# Minibinder mutations against a putative pterin-4-alpha-carbinolamine dehydratase

The target is a putative bacterial pterin-4-alpha-carbinolamine dehydratase.

Target sequence: MKPTKLNLQEIDLRMLELNTATDQSWQLQGDKLTATYKFSDFPQAFAFMTAVAIHAEKINHHPDWSNAYNKVSFSLSTHEIGGISNLDFVLAEEIRKLAEVFSCN

Starting binder sequence: MEEYIEEELKNLPPAYRAVLKVFKEALLELRYKSNSEAVRKVYENLEKLEESGSGDEEFRRIVRLAKEIAEAVLKEQ

Here is the predicted structure of the unmutated complex.
Amino acid sequence: MKPTKLNLQEIDLRMLELNTATDQSWQLQGDKLTATYKFSDFPQAFAFMTAVAIHAEKINHHPDWSNAYNKVSFSLSTHEIGGISNLDFVLAEEIRKLAEVFSCN
Amino acid sequence: MEEYIEEELKNLPPAYRAVLKVFKEALLELRYKSNSEAVRKVYENLEKLEESGSGDEEFRRIVRLAKEIAEAVLKEQ
């Protein structure tokens, strides 16, 4: 899948779809999609990150991200187009779905 | 067993092998710095993910291998 740069109207629409009634974690900060997810402990955060890594490799699009104990923070953008692409949203949507698996009880 | 896991890894695209190799090394470090219970919790969360049906067949196969790696790390004490 090749990245396609999104304009502001496309980004606004995709942000509304990305953030759901139960998960409003995603923000637009400059040219980056950002979110922080908090898990019950480090083992849960780590399992989540492993699953994210598998999806990132599947689509060949990898996040800038960090982990501090039970928190995982994301800062998504597409360097080769100098902005936010469709792949940033594809990855963010998969991240949200994975977080629901671990946080939904 | 580990021989089974290594054979399955060889049948994966090389990038997935790299992800799972890093995962295994991180689990060994987690066991060392914390305890086997932390690794068991990783296993349980991967099991929850596998049972959820999330992702396609390839994704689920790789999640299963990650779970099996965690199990092997637990047994190698």
């Amino acid at each position: 899948m090749k990245p396609t740069k999104l304009n502001l109207q496309e980004i606004d629409l995709r942000m509304l779809e990305l953030n759901t009634a139960t998960d409003q974690s995603w923000q637009l900060q400059g040219d980056k999609l950002t979110a922080t997810y908090k898990f019950s402990d480090f083992p849960q955060a780590f399992a989540f990150m492993t699953a994210v890594a598998i999806h990132a490799e599947k689509i060949n699009h990898h996040p800038d991200w960090s982990n501090a104990y039970n928190k995982v923070s994301f800062s998504l953008s597409t360097h080769e187009i100098g902005g936010i692409s469709n792949l940033d949203f594809v990855l963010a949507e998969e991240i949200r779905k994975l977080a629901e698996v671990f946080s939904c009880n | 067993m580990e021989e089974y896991i290594e054979e399955e890894l060889k049948n994966l695209p090389p990038a997935y092998r790299a992800v799972l190799k890093v995962f295994k090394e991180a689990l060994l470090e987690l066991r060392y710095k914390s305890n086997s219970e932390a690794v068991r919790k990783v296993y349980e969360n991967l099991e929850k993910l596998e049972e959820s049906g999330s992702g396609d067949e390839e994704f689920r196969r790789i999640v299963r291998l990650a779970k099996e790696i965690a199990e092997a790390v637990l047994k190698e004490q």

All structures and binding effects here are computed rather than measured, and they may be mistaken.

## Helix 3 and its neighbours

The first candidate carries K41->P/L49->A/S52->Y/F59->L. In the starting binder, K41 forms a salt bridge with target D41 and rests against P43. L49 touches target L98, V101 and F102, S52 touches target V101, and F59 lies over target A51, I54 and H55. Predicted binding is greatly reduced, and no reliable complex emerges. Proline removes a charge pair and may distort helix 3, while alanine gives up hydrophobic surface, but the blame cannot be assigned to any one mutation.

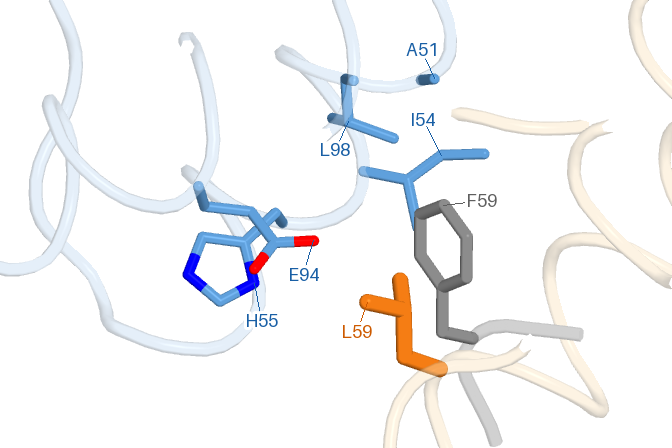
Binder F59->L beside target A51, I54, H55, E94 and L98, with the old side chain in gray, the new one in orange and target residues in blue. Dashes in these pictures mark polar contacts in a single prediction; only those that persist from model to model count as bonds in the text.

Next is A38->D, at a helix 3 alanine that only grazes target P43. Predicted binding is greatly improved, and this candidate becomes the incumbent. D38 sits properly against P43, while binder L27 loses its contact with target F46. The longer side chain probably helps seat this end of the helix, although that modest change hardly explains so large a gain.

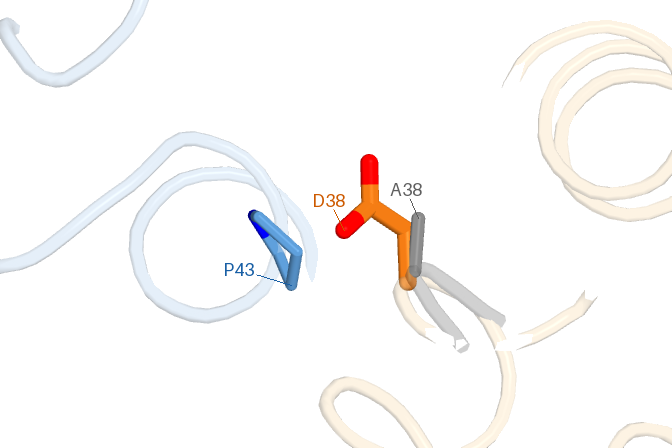
Binder A38->D beside target P43.

L49->M/V63->F changes a leucine that now touches target V101 and F102, along with a helix 4 valine just within reach of target I54. The result is a large reduction in predicted binding. The model cannot place this binder with confidence. The phenylalanine may be too bulky, or methionine may fit less well than leucine.

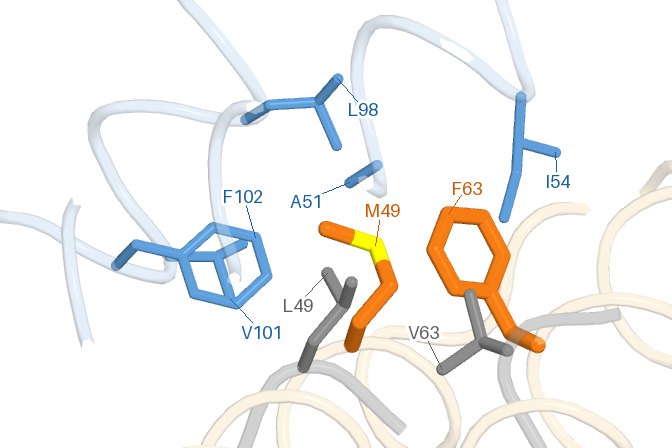
Binder L49->M/V63->F with target A51, I54, L98, V101 and F102.

A15->V enlarges a helix 2 residue that lies against target E57. Predicted binding is sharply reduced, with no dependable docking arrangement. Valine branches right next to the backbone, so a plausible reading is that the binder approaches E57 too closely to leave room for it.

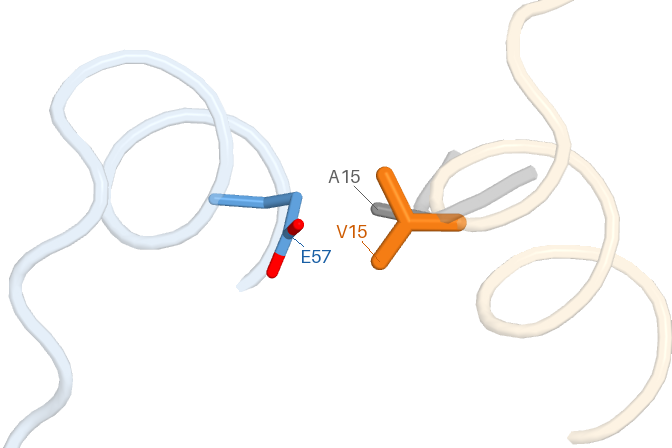
Binder A15->V beside target E57.

With S52->N, the mutated residue is the helix 3 serine touching target V101. Predicted binding is essentially unchanged, and the incumbent stays. N52 still meets V101. Nearby, binder K48 shifts from target V101 to F102, binder L49 picks up target A47, and binder N45 loses a hydrogen bond to target Q44. Either small polar residue seems acceptable here.

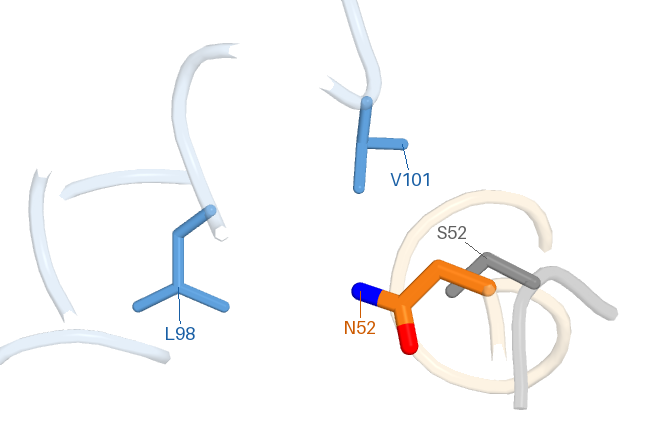
Binder S52->N near target L98 and V101.

## The helix 2 and helix 3 faces

A15->Q/L27->I/L30->F/L49->F alters both helices. Binder A15 touches target E57, L27 skims target F46, L30 meets target F42, and L49 lies against target V101 and F102. Predicted binding is heavily reduced, and the position of the binder becomes uncertain. Most of these replacements add bulk, so crowding is a reasonable guess, though its location is unresolved.

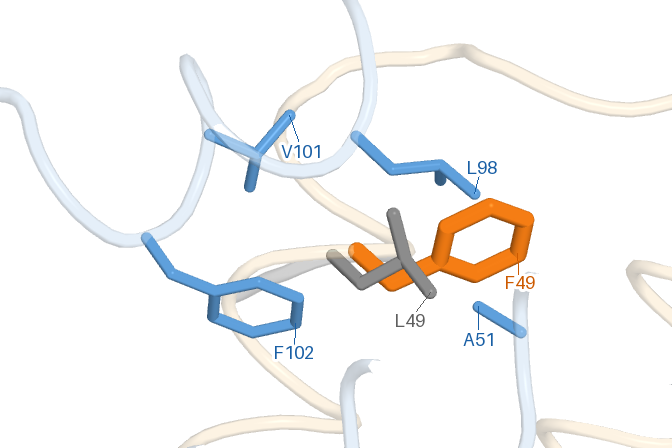
Binder L49->F, laid onto the incumbent's pose, with target A51, L98, V101 and F102.

F23->Y adds a hydroxyl to the helix 2 ring that contacts target F46 and T50. This leaves predicted binding about level, and the mutation is not kept. Y23 has the same partners, which suggests that the hydroxyl is accommodated without contributing anything useful.

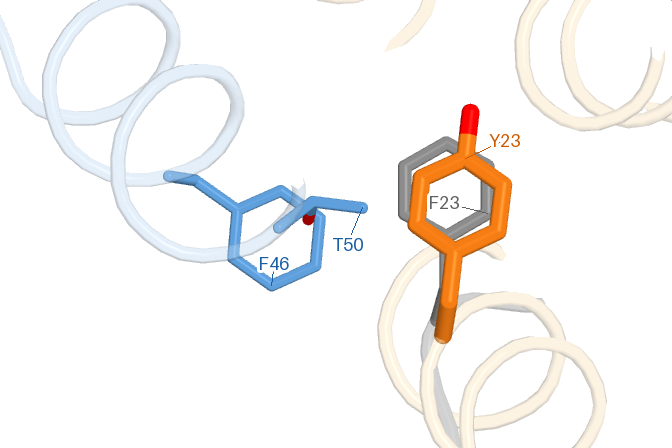
Binder F23->Y beside target F46 and T50.

L46->Y/L49->V replaces two helix 3 leucines, the first touching target A47 and the second target V101 and F102. Predicted binding is much reduced, and the model finds no convincing complex. Tyrosine may crowd A47, and valine may fall short of the hydrophobic patch. Every candidate that has replaced L49 so far has fared badly, but always with other mutations present.

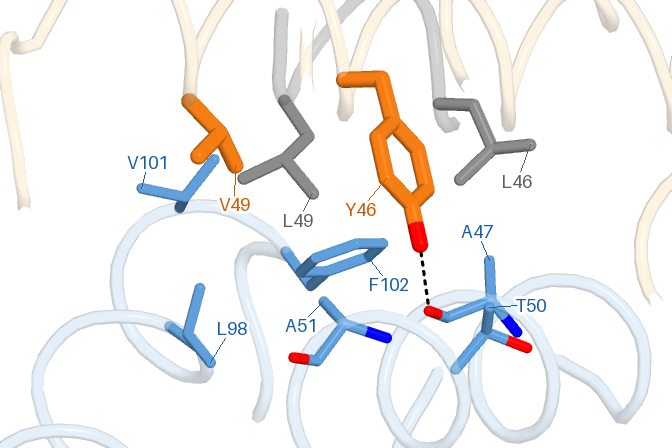
Binder L46->Y/L49->V with target A47, T50, A51, L98, V101 and F102.

The following candidate is Y16->F/L46->V/K48->F/E58->M. Binder Y16 spans target I54, E57 and K58, L46 touches target A47, K48 touches target V101, and E58 brushes target K58. A steep reduction in predicted binding follows, with no trustworthy bound structure. Losing a hydroxyl and two charges could matter, as could shortening residue 46, but these effects cannot be separated.

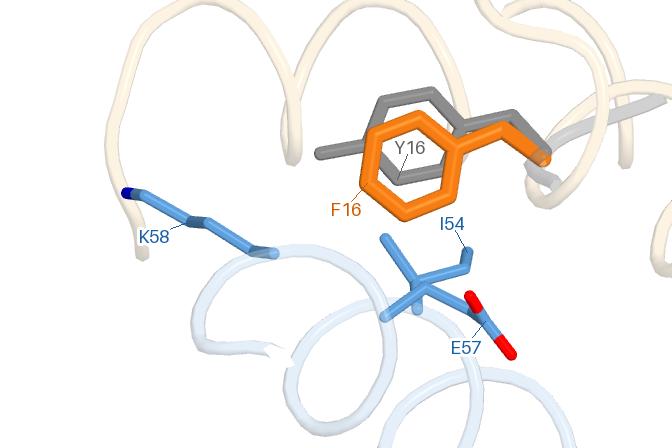
Binder Y16->F, superimposed on the incumbent's pose, with target I54, E57 and K58.

L46->M changes only the leucine facing target A47. Predicted binding is improved, so the methionine joins D38 in the new incumbent. M46 still touches A47, and the contacts alone do not explain the gain. A flexible, unbranched hydrophobic chain may settle more easily over the small alanine.

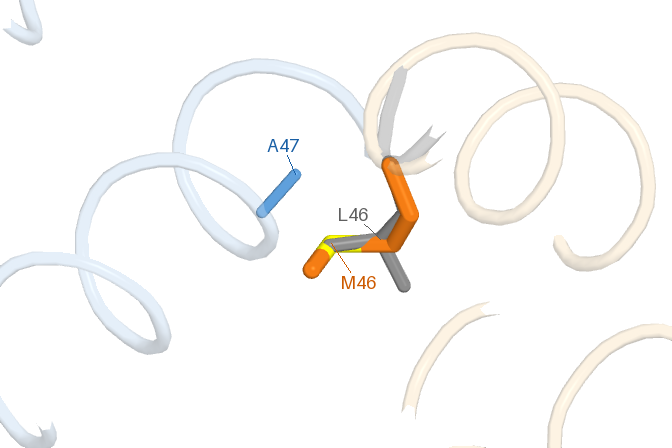
Binder L46->M beside target A47.

## Around target F46 and H55

K10->R/V42->F pairs a helix 1 lysine that has no lasting target contact with a helix 3 valine that touches target P43 and F46. Predicted binding is strongly reduced. R10 stays clear of the target, while binder F42 meets target F46 and A47 but leaves P43. The hydrogen bond from binder N45 to target Q44 also disappears, making the new ring the likelier cause.

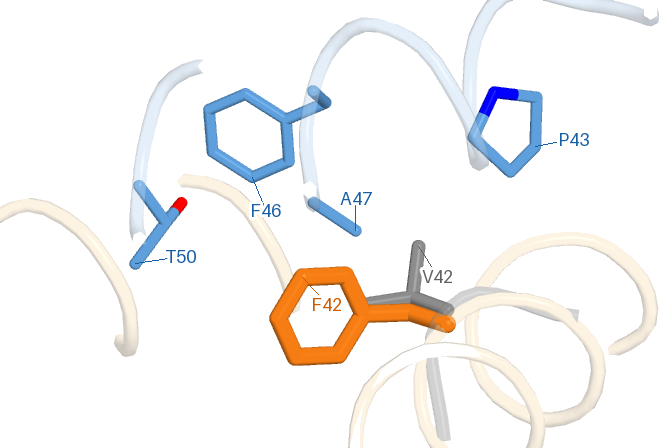
Binder V42->F with target P43, F46, A47 and T50.

V42->F is then tested alone, replacing the same valine against target P43 and F46. Again the reduction in predicted binding is large, so the ring is enough to cause a loss without R10. This time it touches target P43, F46 and A47, but binder N45 loses its hydrogen bond to target Q44 and binder F59 loses target L98. In these surroundings, the extra bulk may push the rest of the interface out of position.

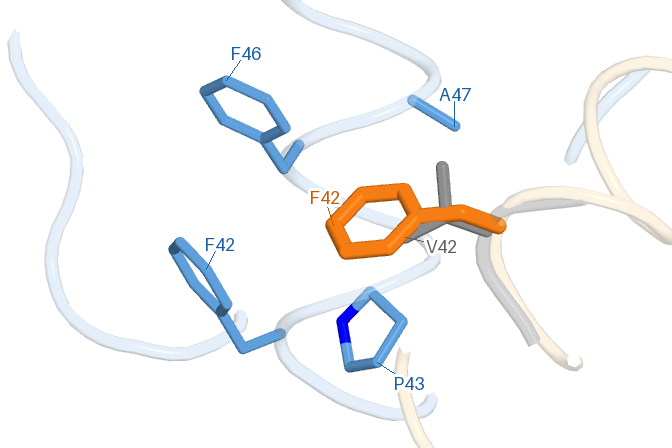
Binder V42->F with target F42, P43, F46 and A47.

A15->G/F59->E removes the methyl group against target E57 and puts an acid in place of the helix 4 ring covering target A51, I54, H55 and L98. Predicted binding is improved, and both mutations enter the incumbent. G15 only grazes E57. E59 lies along target I54, H55 and K58 and hydrogen bonds to H55, a sensible setting for a carboxylate.

The interface also shifts elsewhere. Binder V19 gains target A53, L49 gains target A51, and S54 hydrogen bonds to target E94. Binder Y16 loses target K58, L49 loses target V101, and N45 loses its hydrogen bond to target Q44. Glycine may allow a closer approach while glutamate supplies a polar anchor, but neither is tested alone.

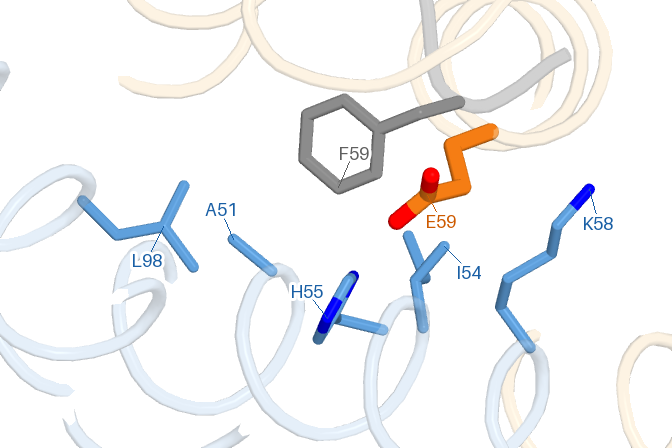
Binder F59->E with target A51, I54, H55, K58 and L98.

On this new incumbent, V42->F once more replaces the valine touching target P43 and F46. Predicted binding is greatly reduced. The ring contacts target F46 and A47, and binder F23 loses target T50. Since both binder phenylalanines face target F46, they may be competing for space.

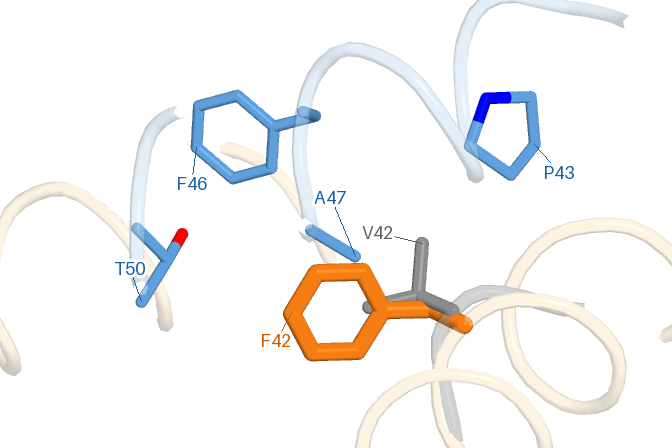
Binder V42->F near target P43, F46, A47 and T50.

N45->S shortens a helix 3 residue that reaches target Q44, A47 and F102. Predicted binding is reduced, and asparagine stays. Serine keeps only the F102 contact, so it is probably too short to bridge the two target helices.

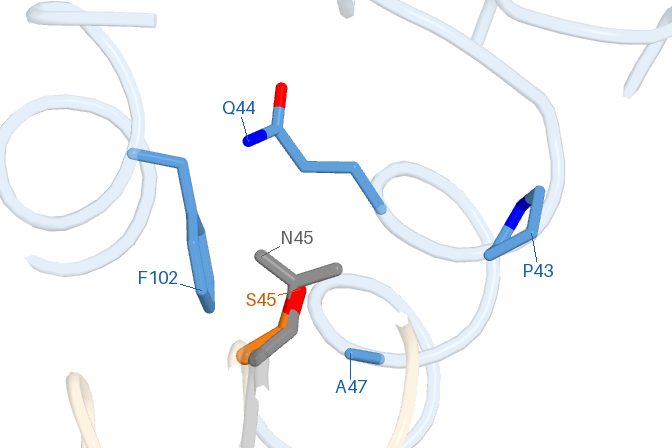
Binder N45->S with target P43, Q44, A47 and F102.

V19->I/F23->V/L30->M/V42->F changes several hydrophobic residues together. Binder V19 touches target A53, F23 touches target F46 and T50, L30 touches target F42, and V42 touches target P43 and F46. Predicted binding is improved, and the whole set is carried forward.

I19 now reaches target A53, I54 and E57, V23 keeps target F46 and T50, and M30 spans target F42 and F46. Binder F42 meets target F46 and A47, as it did in unfavorable candidates. The likely difference is that shrinking residue 23 makes room for the ring, although I19 and M30 may contribute too.

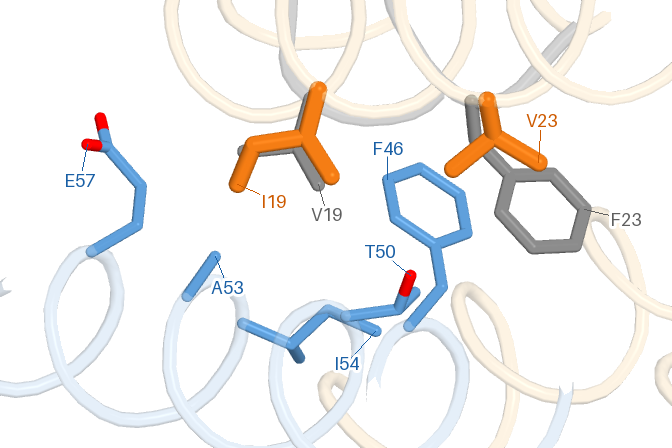
Binder V19->I/F23->V with target F46, T50, A53, I54 and E57.

## Target K58 and the flanking contacts

D56->S removes a loop aspartate that rests against target K58 and forms a salt bridge with it. Predicted binding is practically unchanged, and D56 is retained. Serine makes only marginal contact, while binder E58 moves against K58. That neighbouring acid may compensate for the missing one.

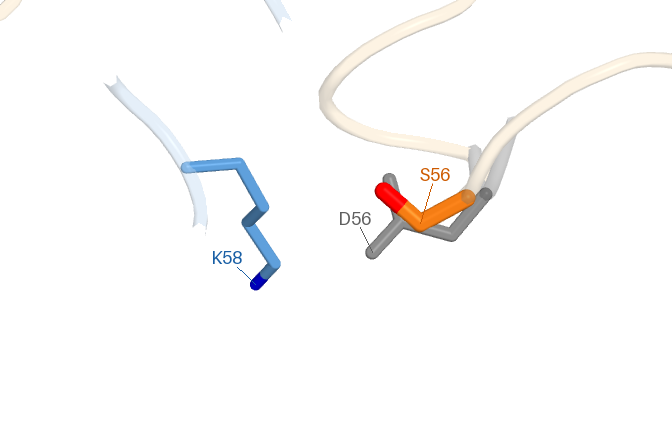
Binder D56->S beside target K58.

In E2->S/Y16->L/N45->S/V63->I, binder E2 has no persistent target contact and Y16 touches target I54 and E57. Binder N45 reaches target Q44, A47 and F102, and V63 skims target I54. Predicted binding stays about the same, so the incumbent stands. S2 remains away from the target, L16 keeps the tyrosine's partners, and I63 brushes target A51 and I54. S45 again holds only target F102, but binder L49 gains target A47 and V101, which may offset the shorter side chain.

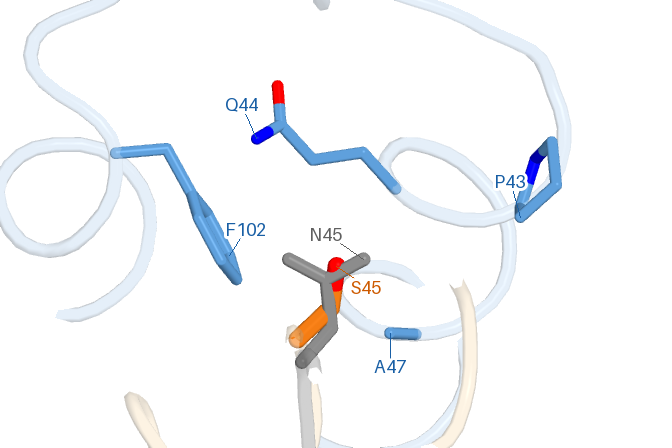
Binder N45->S near target P43, Q44, A47 and F102.

## What the predictions favor

The best design overall carries A15->G/V19->I/F23->V/L30->M/A38->D/V42->F/L46->M/F59->E. Its predicted binding is greatly improved over the start, and its interface is modelled with confidence.

Final binder sequence: MEEYIEEELKNLPPGYRAILKVVKEALLEMRYKSNSEDVRKFYENMEKLEESGSGDEEERRIVRLAKEIAEAVLKEQ

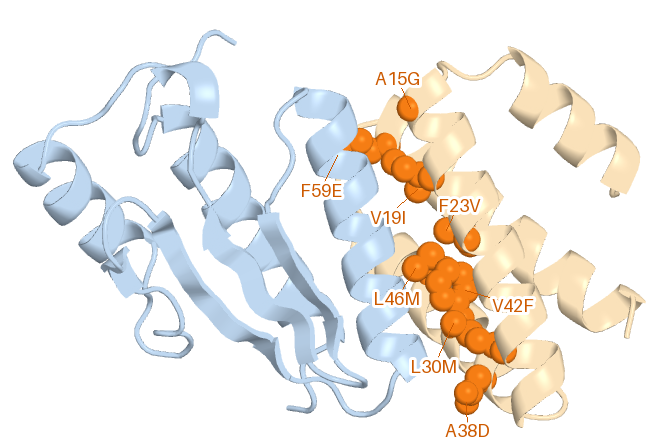
The final complex, with the target in pale blue, the binder in pale orange and side chains that differ from the start as orange spheres.

The predictions favor a closely fitted hydrophobic centre. Binder V23, A26, M30 and F42 surround target F46, a flexible M46 covers target A47, and I19 reaches target A53 and I54, with Y16 and I62 also against I54. Leucine is the safest choice at binder position 49, facing target A51 and F102, though its replacements are never tested alone.

Around that centre, they favor polar side chains with enough reach. Binder D38 rests against target P43, K41 pairs with target D41, and N45 bridges target Q44 and F102. Binder E59, adopted together with G15, hydrogen bonds to target H55. An acid near target K58 suits the site, but D56 itself appears dispensable.

The main thing to avoid is bulk without room for it. Binder position 15, opposite target E57, does best as alanine or glycine. Phenylalanine at binder position 42 is strongly disfavored in every candidate that keeps F23, and appears favorable only in the combination that shrinks residue 23, so those two positions are best designed together.